The surface that the binder covers on this AraC family transcriptional regulator from Glaesserella parasuis is built mainly of β-strands, bordered by loops and an N-terminal helix. It presents many aliphatic and aromatic side chains, along with a strand edge open to backbone hydrogen bonds. Every structure and every effect on binding described here is a computational prediction rather than a measurement.

The target sequence, possibly a single domain of the protein, is: MHTLIQEMLGFLQKDEALELPEVGLTLYRCDTPIPQVSYLQEPAVCFILRGQKTVYWGENCLSYGDGQYMCYSVELPITSEVLGASENYPYVGIQMKLNAPPFYCN

The starting design, a minibinder of 69 residues, is: MISDETKAKIKKAKKNFLSKIKKIHKDKPDSIIKSDEEDDEELIKAILPLIKEIKEAVKEVIKNYDDNN

Modelled complex:
Amino acid sequence: MHTLIQEMLGFLQKDEALELPEVGLTLYRCDTPIPQVSYLQEPAVCFILRGQKTVYWGENCLSYGDGQYMCYSVELPITSEVLGASENYPYVGIQMKLNAPPFYCN
Amino acid sequence: MISDETKAKIKKAKKNFLSKIKKIHKDKPDSIIKSDEEDDEELIKAILPLIKEIKEAVKEVIKNYDDNN
């Protein structure tokens, strides 16, 4: 895990969301805290290599972090926050879109 | 632009990783599923080749940007 995190930090810029749309990936590096942001979450698996993210939807709230993931099998509005990110301990995550109809996480 | 070879490697590694998640949750009907365990060794091993190919893709994107200046 640590080696993977260092490789990601090696090619991601500070506070970058690098989109690779041709392969349905978005790579995240956050060196500063991100307060609550609301958006329409597309079907995807969001994997965290380092850090912690909190997600709110409806009346629900879940936090997940290092080596954990969330699987969203449908499009839905969520709110997320990354409060523990710092330059000394940056958040690192990967979003993997589920863009093929036969492949859903259900 | 990411080369067709690199796209294929990323798509293969991505599919392999996501198939392991699908196996873990195949009986769970929920629209939102959180992983049950931290530091799942099988998932960490499956994400290694994905990150390797992502690194190559990032190098290609940077090179193509410079070439298109």
């Amino acid at each position: 895990m640590h080696t993977l995190i260092q490789e990601m930090l090696g090619f991601l810029q500070k506070d970058e969301a690098l989109e690779l749309p041709e392969v349905g990936l978005t790579l995240y590096r956050c060196d500063t805290p991100i307060p609550q942001v609301s958006y329409l979450q597309e079907p995807a698996v969001c994997f965290i290599l380092r850090g912690q993210k909190t997600v709110y939807w409806g009346e629900n709230c879940l936090s997940y972090g290092d080596g954990q993931y969330m699987c969203y099998s449908v499009e839905l509005p969520i709110t997320s926050e990354v409060l523990g990110a710092s330059e000394n301990y940056p958040y690192v995550g990967i979003q993997m879109k589920l863009n093929a109809p036969p492949f859903y996480c259900n | 632009m990411i080369s067709d070879e690199t796209k294929a490697k990323i798509k293969k590694a991505k599919k392999n990783f996501l198939s392991k998640i699908k196996k873990i949750h195949k009986d769970k009907p929920d629209s939102i599923i959180k992983s049950d365990e931290e530091d799942d060794e099988e998932l960490i091993k499956a994400i290694l080749p994905l990150i390797k190919e992502i690194k190559e893709a990032v190098k290609e994107v940077i090179k193509n940007y410079d070439d298109n200046n």

The binder's first helix runs from target E22 and V23 across M96, F47 and V45 to Y69. A short strand and its flanking loops pair with the target backbone at Y69, C71 and S73, and the second helix covers target L4, M8, F11 and nearby strand residues. Each design is made from the baseline, the best design so far, and compared with it. Mutations always refer to the binder.

The first design carries K15E, a charge reversal at a first-helix lysine with no steady contact to the target. Predicted binding is unchanged. The glutamate finds no partner either, and a contact between binder K22 and target F103 disappears at no evident cost.

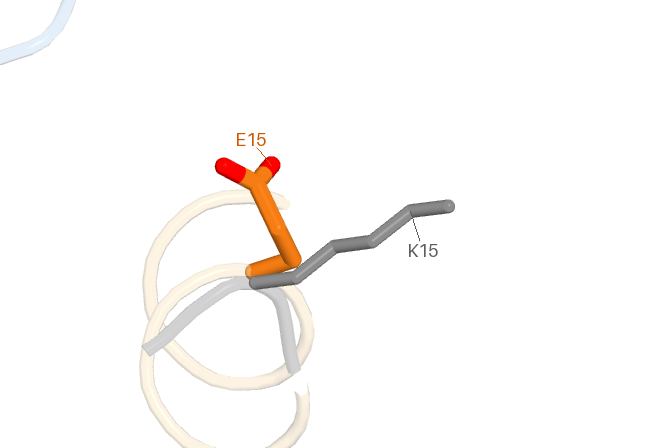
K15E, with no target residue near enough to draw; close-ups show the old side chain in gray, the new one in orange and any target residues in blue. Each close-up shows one of several predicted models, with close polar atoms joined by dashes; the text counts only contacts that most of the models share.

D39E/I44S alters an unengaged loop aspartate and a second-helix isoleucine that rests on target M1. The design is expected to bind about as well as the baseline. Neither new residue holds a contact, and the binder shifts: its K7, K11 and K14 lose contacts with target V23, its I2 reaches that valine, and its F17 gains target C71 and L98. These gains and losses may offset each other.

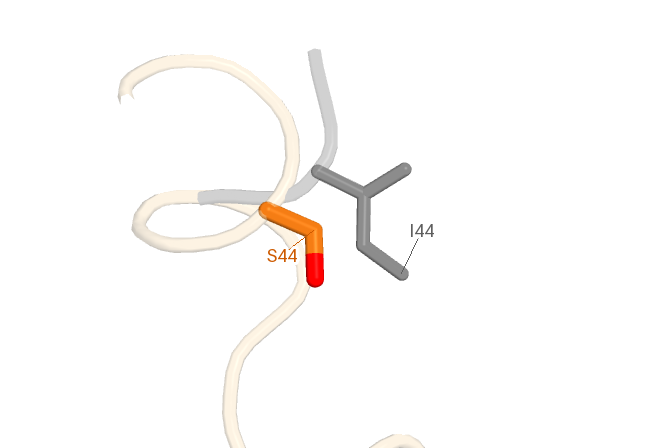
I44S, with the old binder laid onto the new pose and no target residue close enough to draw.

K34G removes a strand side chain that lies against target L62, Y64 and M70, from a residue that also hydrogen-bonds to the backbone of target S63. Predicted binding stays about the same. Glycine only grazes target L62, Y69 and M70, and binder K22 again leaves target F103. The lysine's contacts apparently add little net benefit, perhaps because ordering a flexible, charged side chain has its own cost.

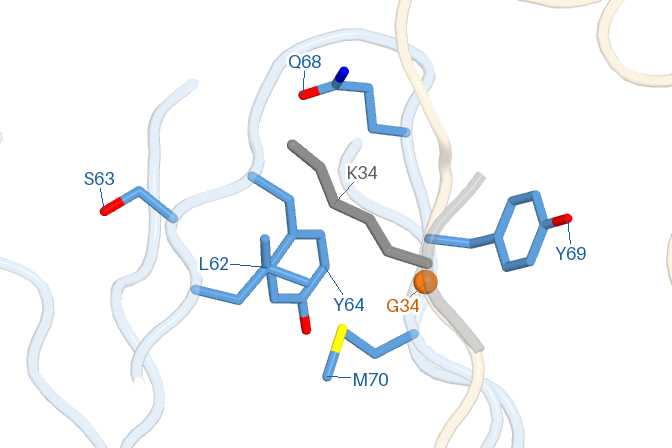
K34G beside target L62, S63, Y64 and M70.

In F17H/E38Q, the mutated residues are a first-helix phenylalanine seated on target F47 and M96 and a loop glutamate touching target Q68. This design is expected to be a weaker binder. Histidine keeps only M96, glutamine has no steady partner, and the pose shifts, parting binder K7 from target V23 and binder I51 from target L49. A smaller, polar ring probably suits this hydrophobic patch less well, although the two mutations are not separated.

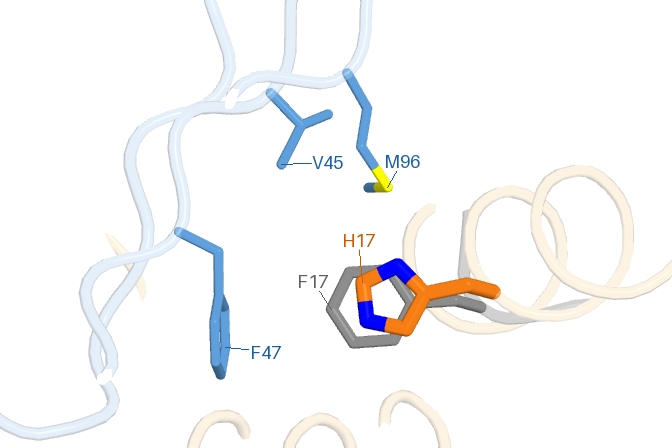
F17H with target V45, F47 and M96.

E38P/D39Y replaces the same glutamate, next to target Q68, and its unengaged neighbour. Predicted binding is improved, and the design becomes the baseline. The tyrosine packs against target M1, D66 and G67 and forms a backbone hydrogen bond with G67, while the proline brushes target D66 to Q68. Binder K14 also gains target L25, and binder S31 gains target V74. Proline may stiffen the loop while the aromatic ring extends the interface, but the credit belongs to the pair.

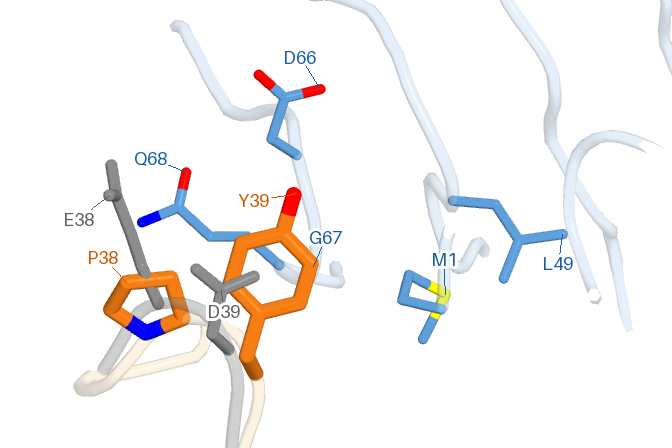
E38P/D39Y among target M1, L49, D66, G67 and Q68.

S31K changes a loop serine that touches target V74 and hydrogen-bonds through its backbone to target S73. There is no clear change in predicted binding. Lysine keeps all these interactions, as is reasonable where the main chain supplies the hydrogen bonds.

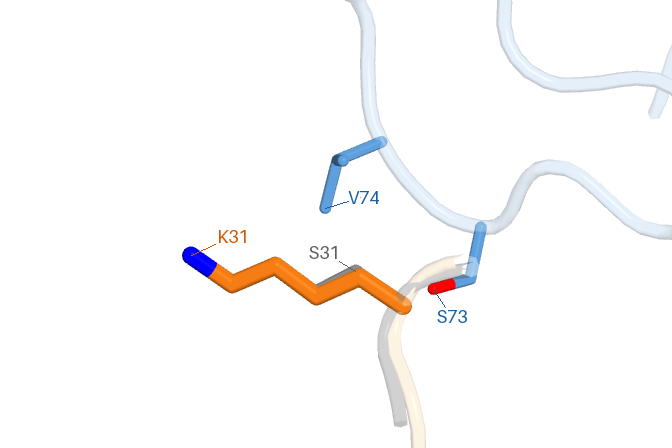
S31K next to target S73 and V74.

S35E/V58I involves a second-helix valine on target F11 and a loop serine that lies against target Q68 and Y69, hydrogen-bonding to the Y69 backbone. Predicted binding is reduced. Glutamate keeps the main-chain pairing and bonds to Y69 itself, but loses Q68 and the serine's additional bond to the backbone. Isoleucine adds target L18, and binder K14, I51 and I54 gain target G24, F11 and L20, respectively. Losing the short hydroxyl's close fit may outweigh these gains, though this design alone cannot assign the cause.

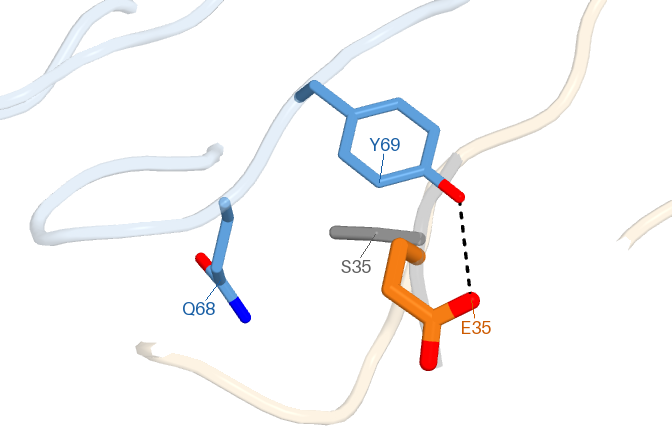
S35E alongside target Q68 and Y69.

K55R exchanges a second-helix lysine that, in the baseline, forms a salt bridge with target E7 and leans on target F11. Predicted binding is unchanged. Arginine preserves both contacts, presumably because it too carries a positive charge on a long aliphatic stem.

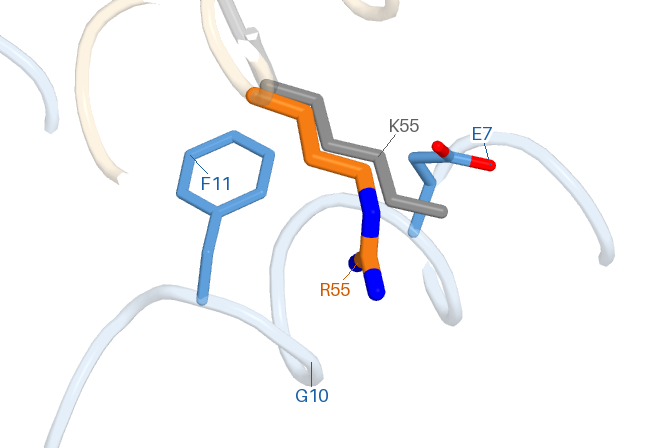
K55R with target E7, G10 and F11.

K7I/F17K replaces the lysine that touches target E22 and V23 and forms a salt bridge with E22, together with the phenylalanine on target F47 and M96. The result is expected to be a far weaker binder. No reliable pose emerges, so its contacts cannot be described. Placing a charge on the hydrophobic patch is a plausible cause, consistent with the histidine design, but removing the salt bridge may also contribute.

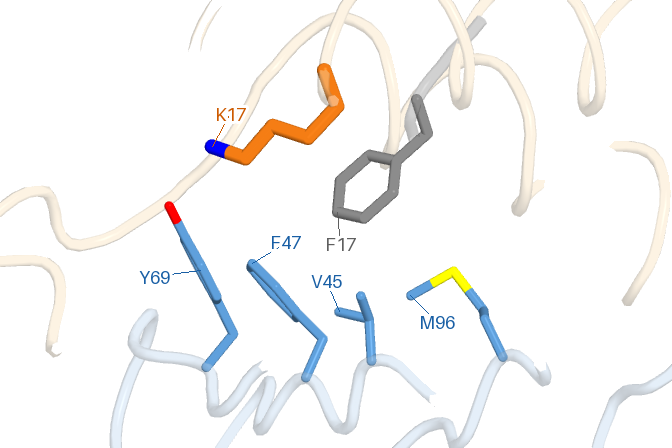
F17K laid onto the earlier design's pose, with target V45, F47, Y69 and M96.

V61M lengthens a second-helix residue that has no steady contact with the target. Predicted binding is improved, and the mutation joins the baseline. Methionine just reaches target L18 and L20. A longer, flexible nonpolar chain may help cover these leucines, although such faint contact does not fully explain the gain.

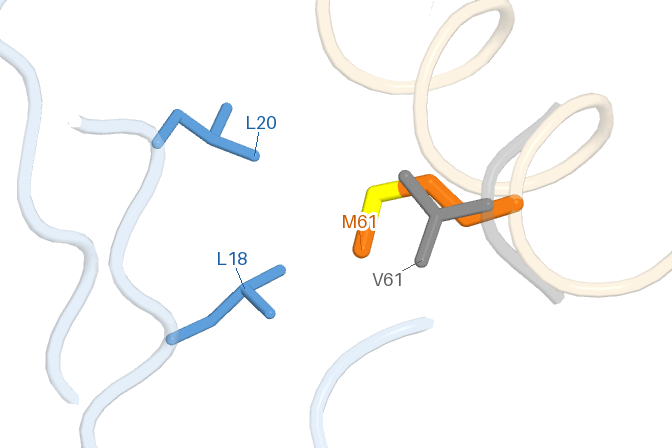
V61M near target L18 and L20.

M1N changes the binder's own first residue, which makes no lasting contact. The design is expected to bind much as the baseline does. Asparagine is equally unengaged, suggesting that this terminus matters little to recognition.

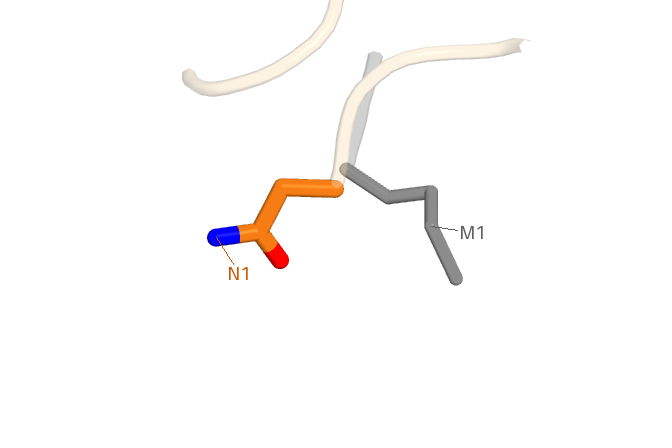
M1N, with no target residue in drawing range.

I21V/I47L alters an isoleucine in each helix, the first touching target V45 and Y69, the second target F47 and I94. This design is expected to be a stronger binder and becomes the baseline. Valine retains only Y69, and leucine only F47. The contacts do not explain the improvement; the new shapes may fit together with less strain, and neither mutation is tested alone.

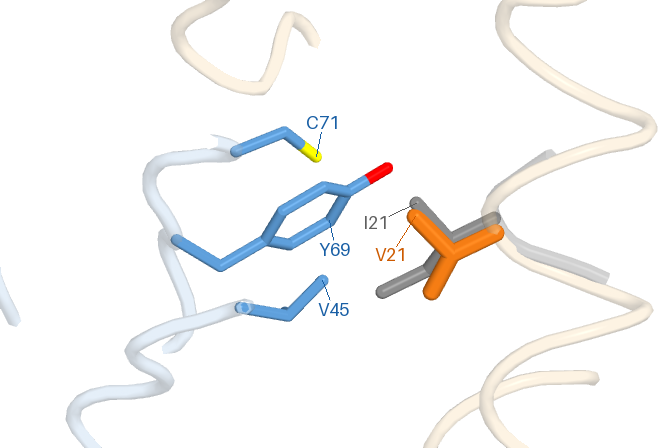
I21V with target V45, Y69 and C71.

V58I now appears by itself, at the valine resting on target F11. Predicted binding remains about level. Isoleucine again adds target L18, and binder K22 regains target F103, without evident benefit. This points to S35E as the likelier liability in the earlier pair, although the baseline has since changed.

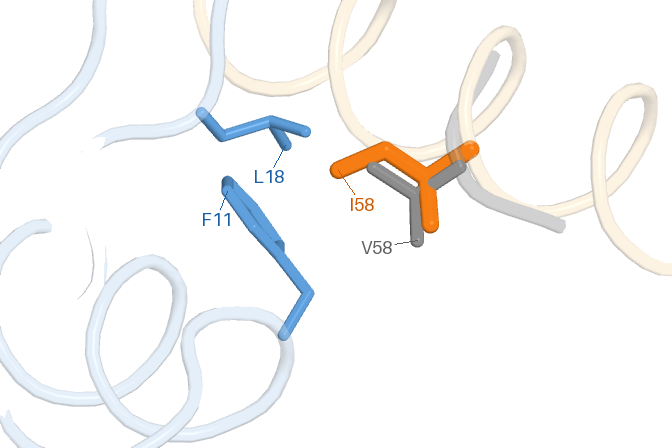
V58I beside target F11 and L18.

S31K/L48K puts lysines in place of the serine at target S73 and V74 and a second-helix leucine on target L4. Predicted binding is unchanged. Both positions keep their contacts, the methylene groups of binder K48 probably standing in for leucine while its charge stays in water.

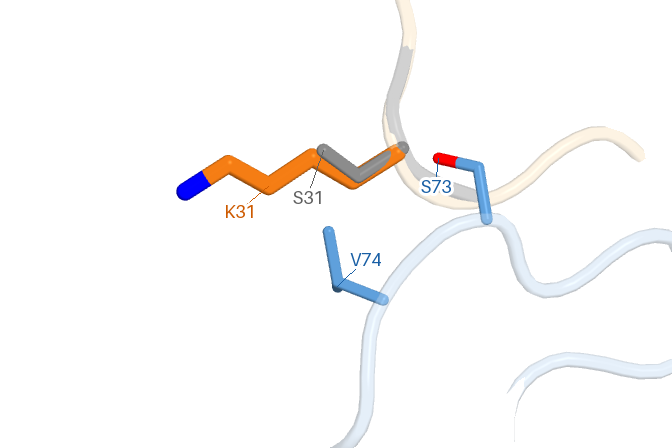
S31K with target S73 and V74.

K15E/L48K combines mutations of the unengaged first-helix lysine and that same leucine on target L4. The design is expected to be neither stronger nor weaker as a binder. The glutamate skims target N99, the new lysine keeps L4, and binder L47 gains target L4 and L49. Both mutated positions seem peripheral enough to accept a charge.

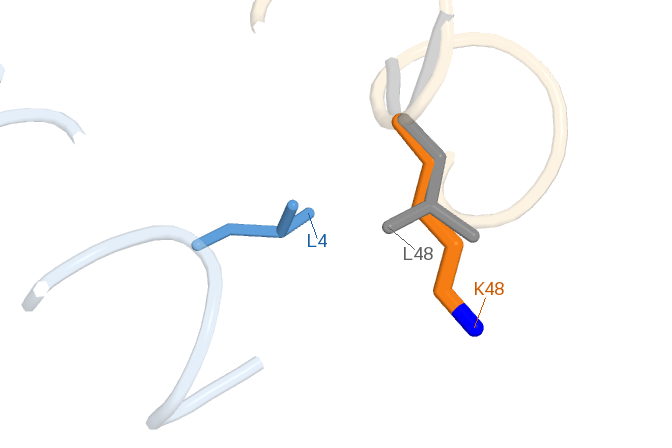
L48K against target L4.

K55W places an indole ring where lysine pairs with target E7 and lies on target F11. Predicted binding is reduced. Tryptophan still contacts F11 but cannot form the salt bridge. Since arginine is tolerated here, the loss of positive charge is the likely reason, though bulk may play a part.

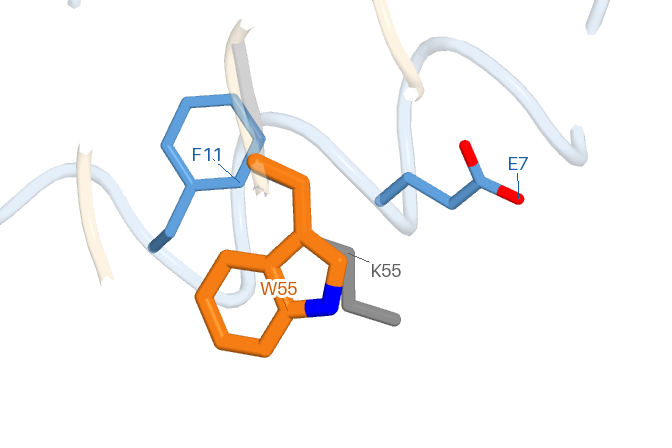
K55W with target E7 and F11.

N16E/K59E introduces a glutamate into each helix, at positions lacking steady target contacts. The pair leaves predicted binding essentially unchanged. Neither glutamate engages the target, and both probably remain solvated.

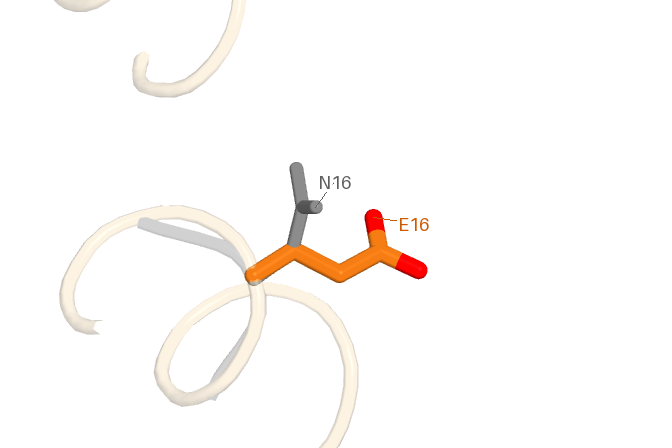
N16E, with no target residue close enough to show.

The best design overall carries I21V/E38P/D39Y/I47L/V61M. It is expected to be a far stronger binder than the starting design, and its interface is modelled with confidence.

Its sequence is: MISDETKAKIKKAKKNFLSKVKKIHKDKPDSIIKSDEPYDEELIKALLPLIKEIKEAVKEMIKNYDDNN

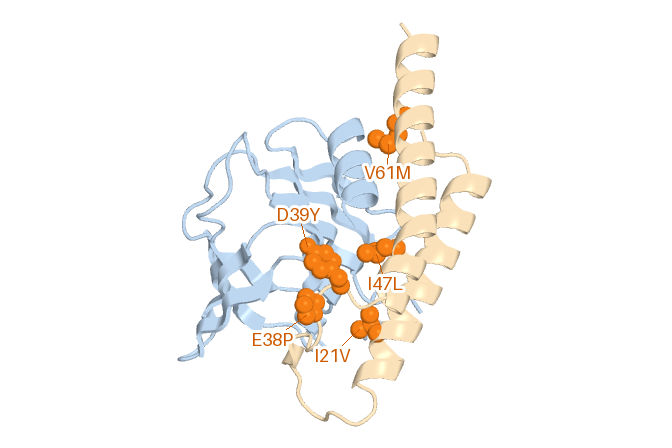
The whole final complex, with the target in pale blue, the binder in pale orange and side chains that differ from the start as orange spheres.

For this target, the predictions favor broad hydrophobic coverage aligned by backbone hydrogen bonds. On the binder's first helix, F17 and L18 cover the patch formed by target V45, F47, M96 and L98. On the second, L47 meets target F47, while I51, I54 and V58 cover target L4, M8, F11 and the adjoining strands. Binder residues 31, 33 and 35 pair with the target backbone, and position 35 appears to prefer a small hydroxyl. Binder K14, L18, I32, I51 and I54 are well engaged in the model, but their importance is untested by mutation.

The predictions also favor proline and tyrosine together at binder positions 38 and 39, valine at 21 with leucine at 47, methionine at 61, and lysine or arginine at 55 opposite target E7. They disfavor tryptophan at 55 and, on the evidence of paired mutations, a polar or charged residue at 17 and glutamate at 35. Binder positions 1, 15, 16, 31, 34, 44, 48, 58 and 59 accept the substitutions tried, with little change in predicted binding.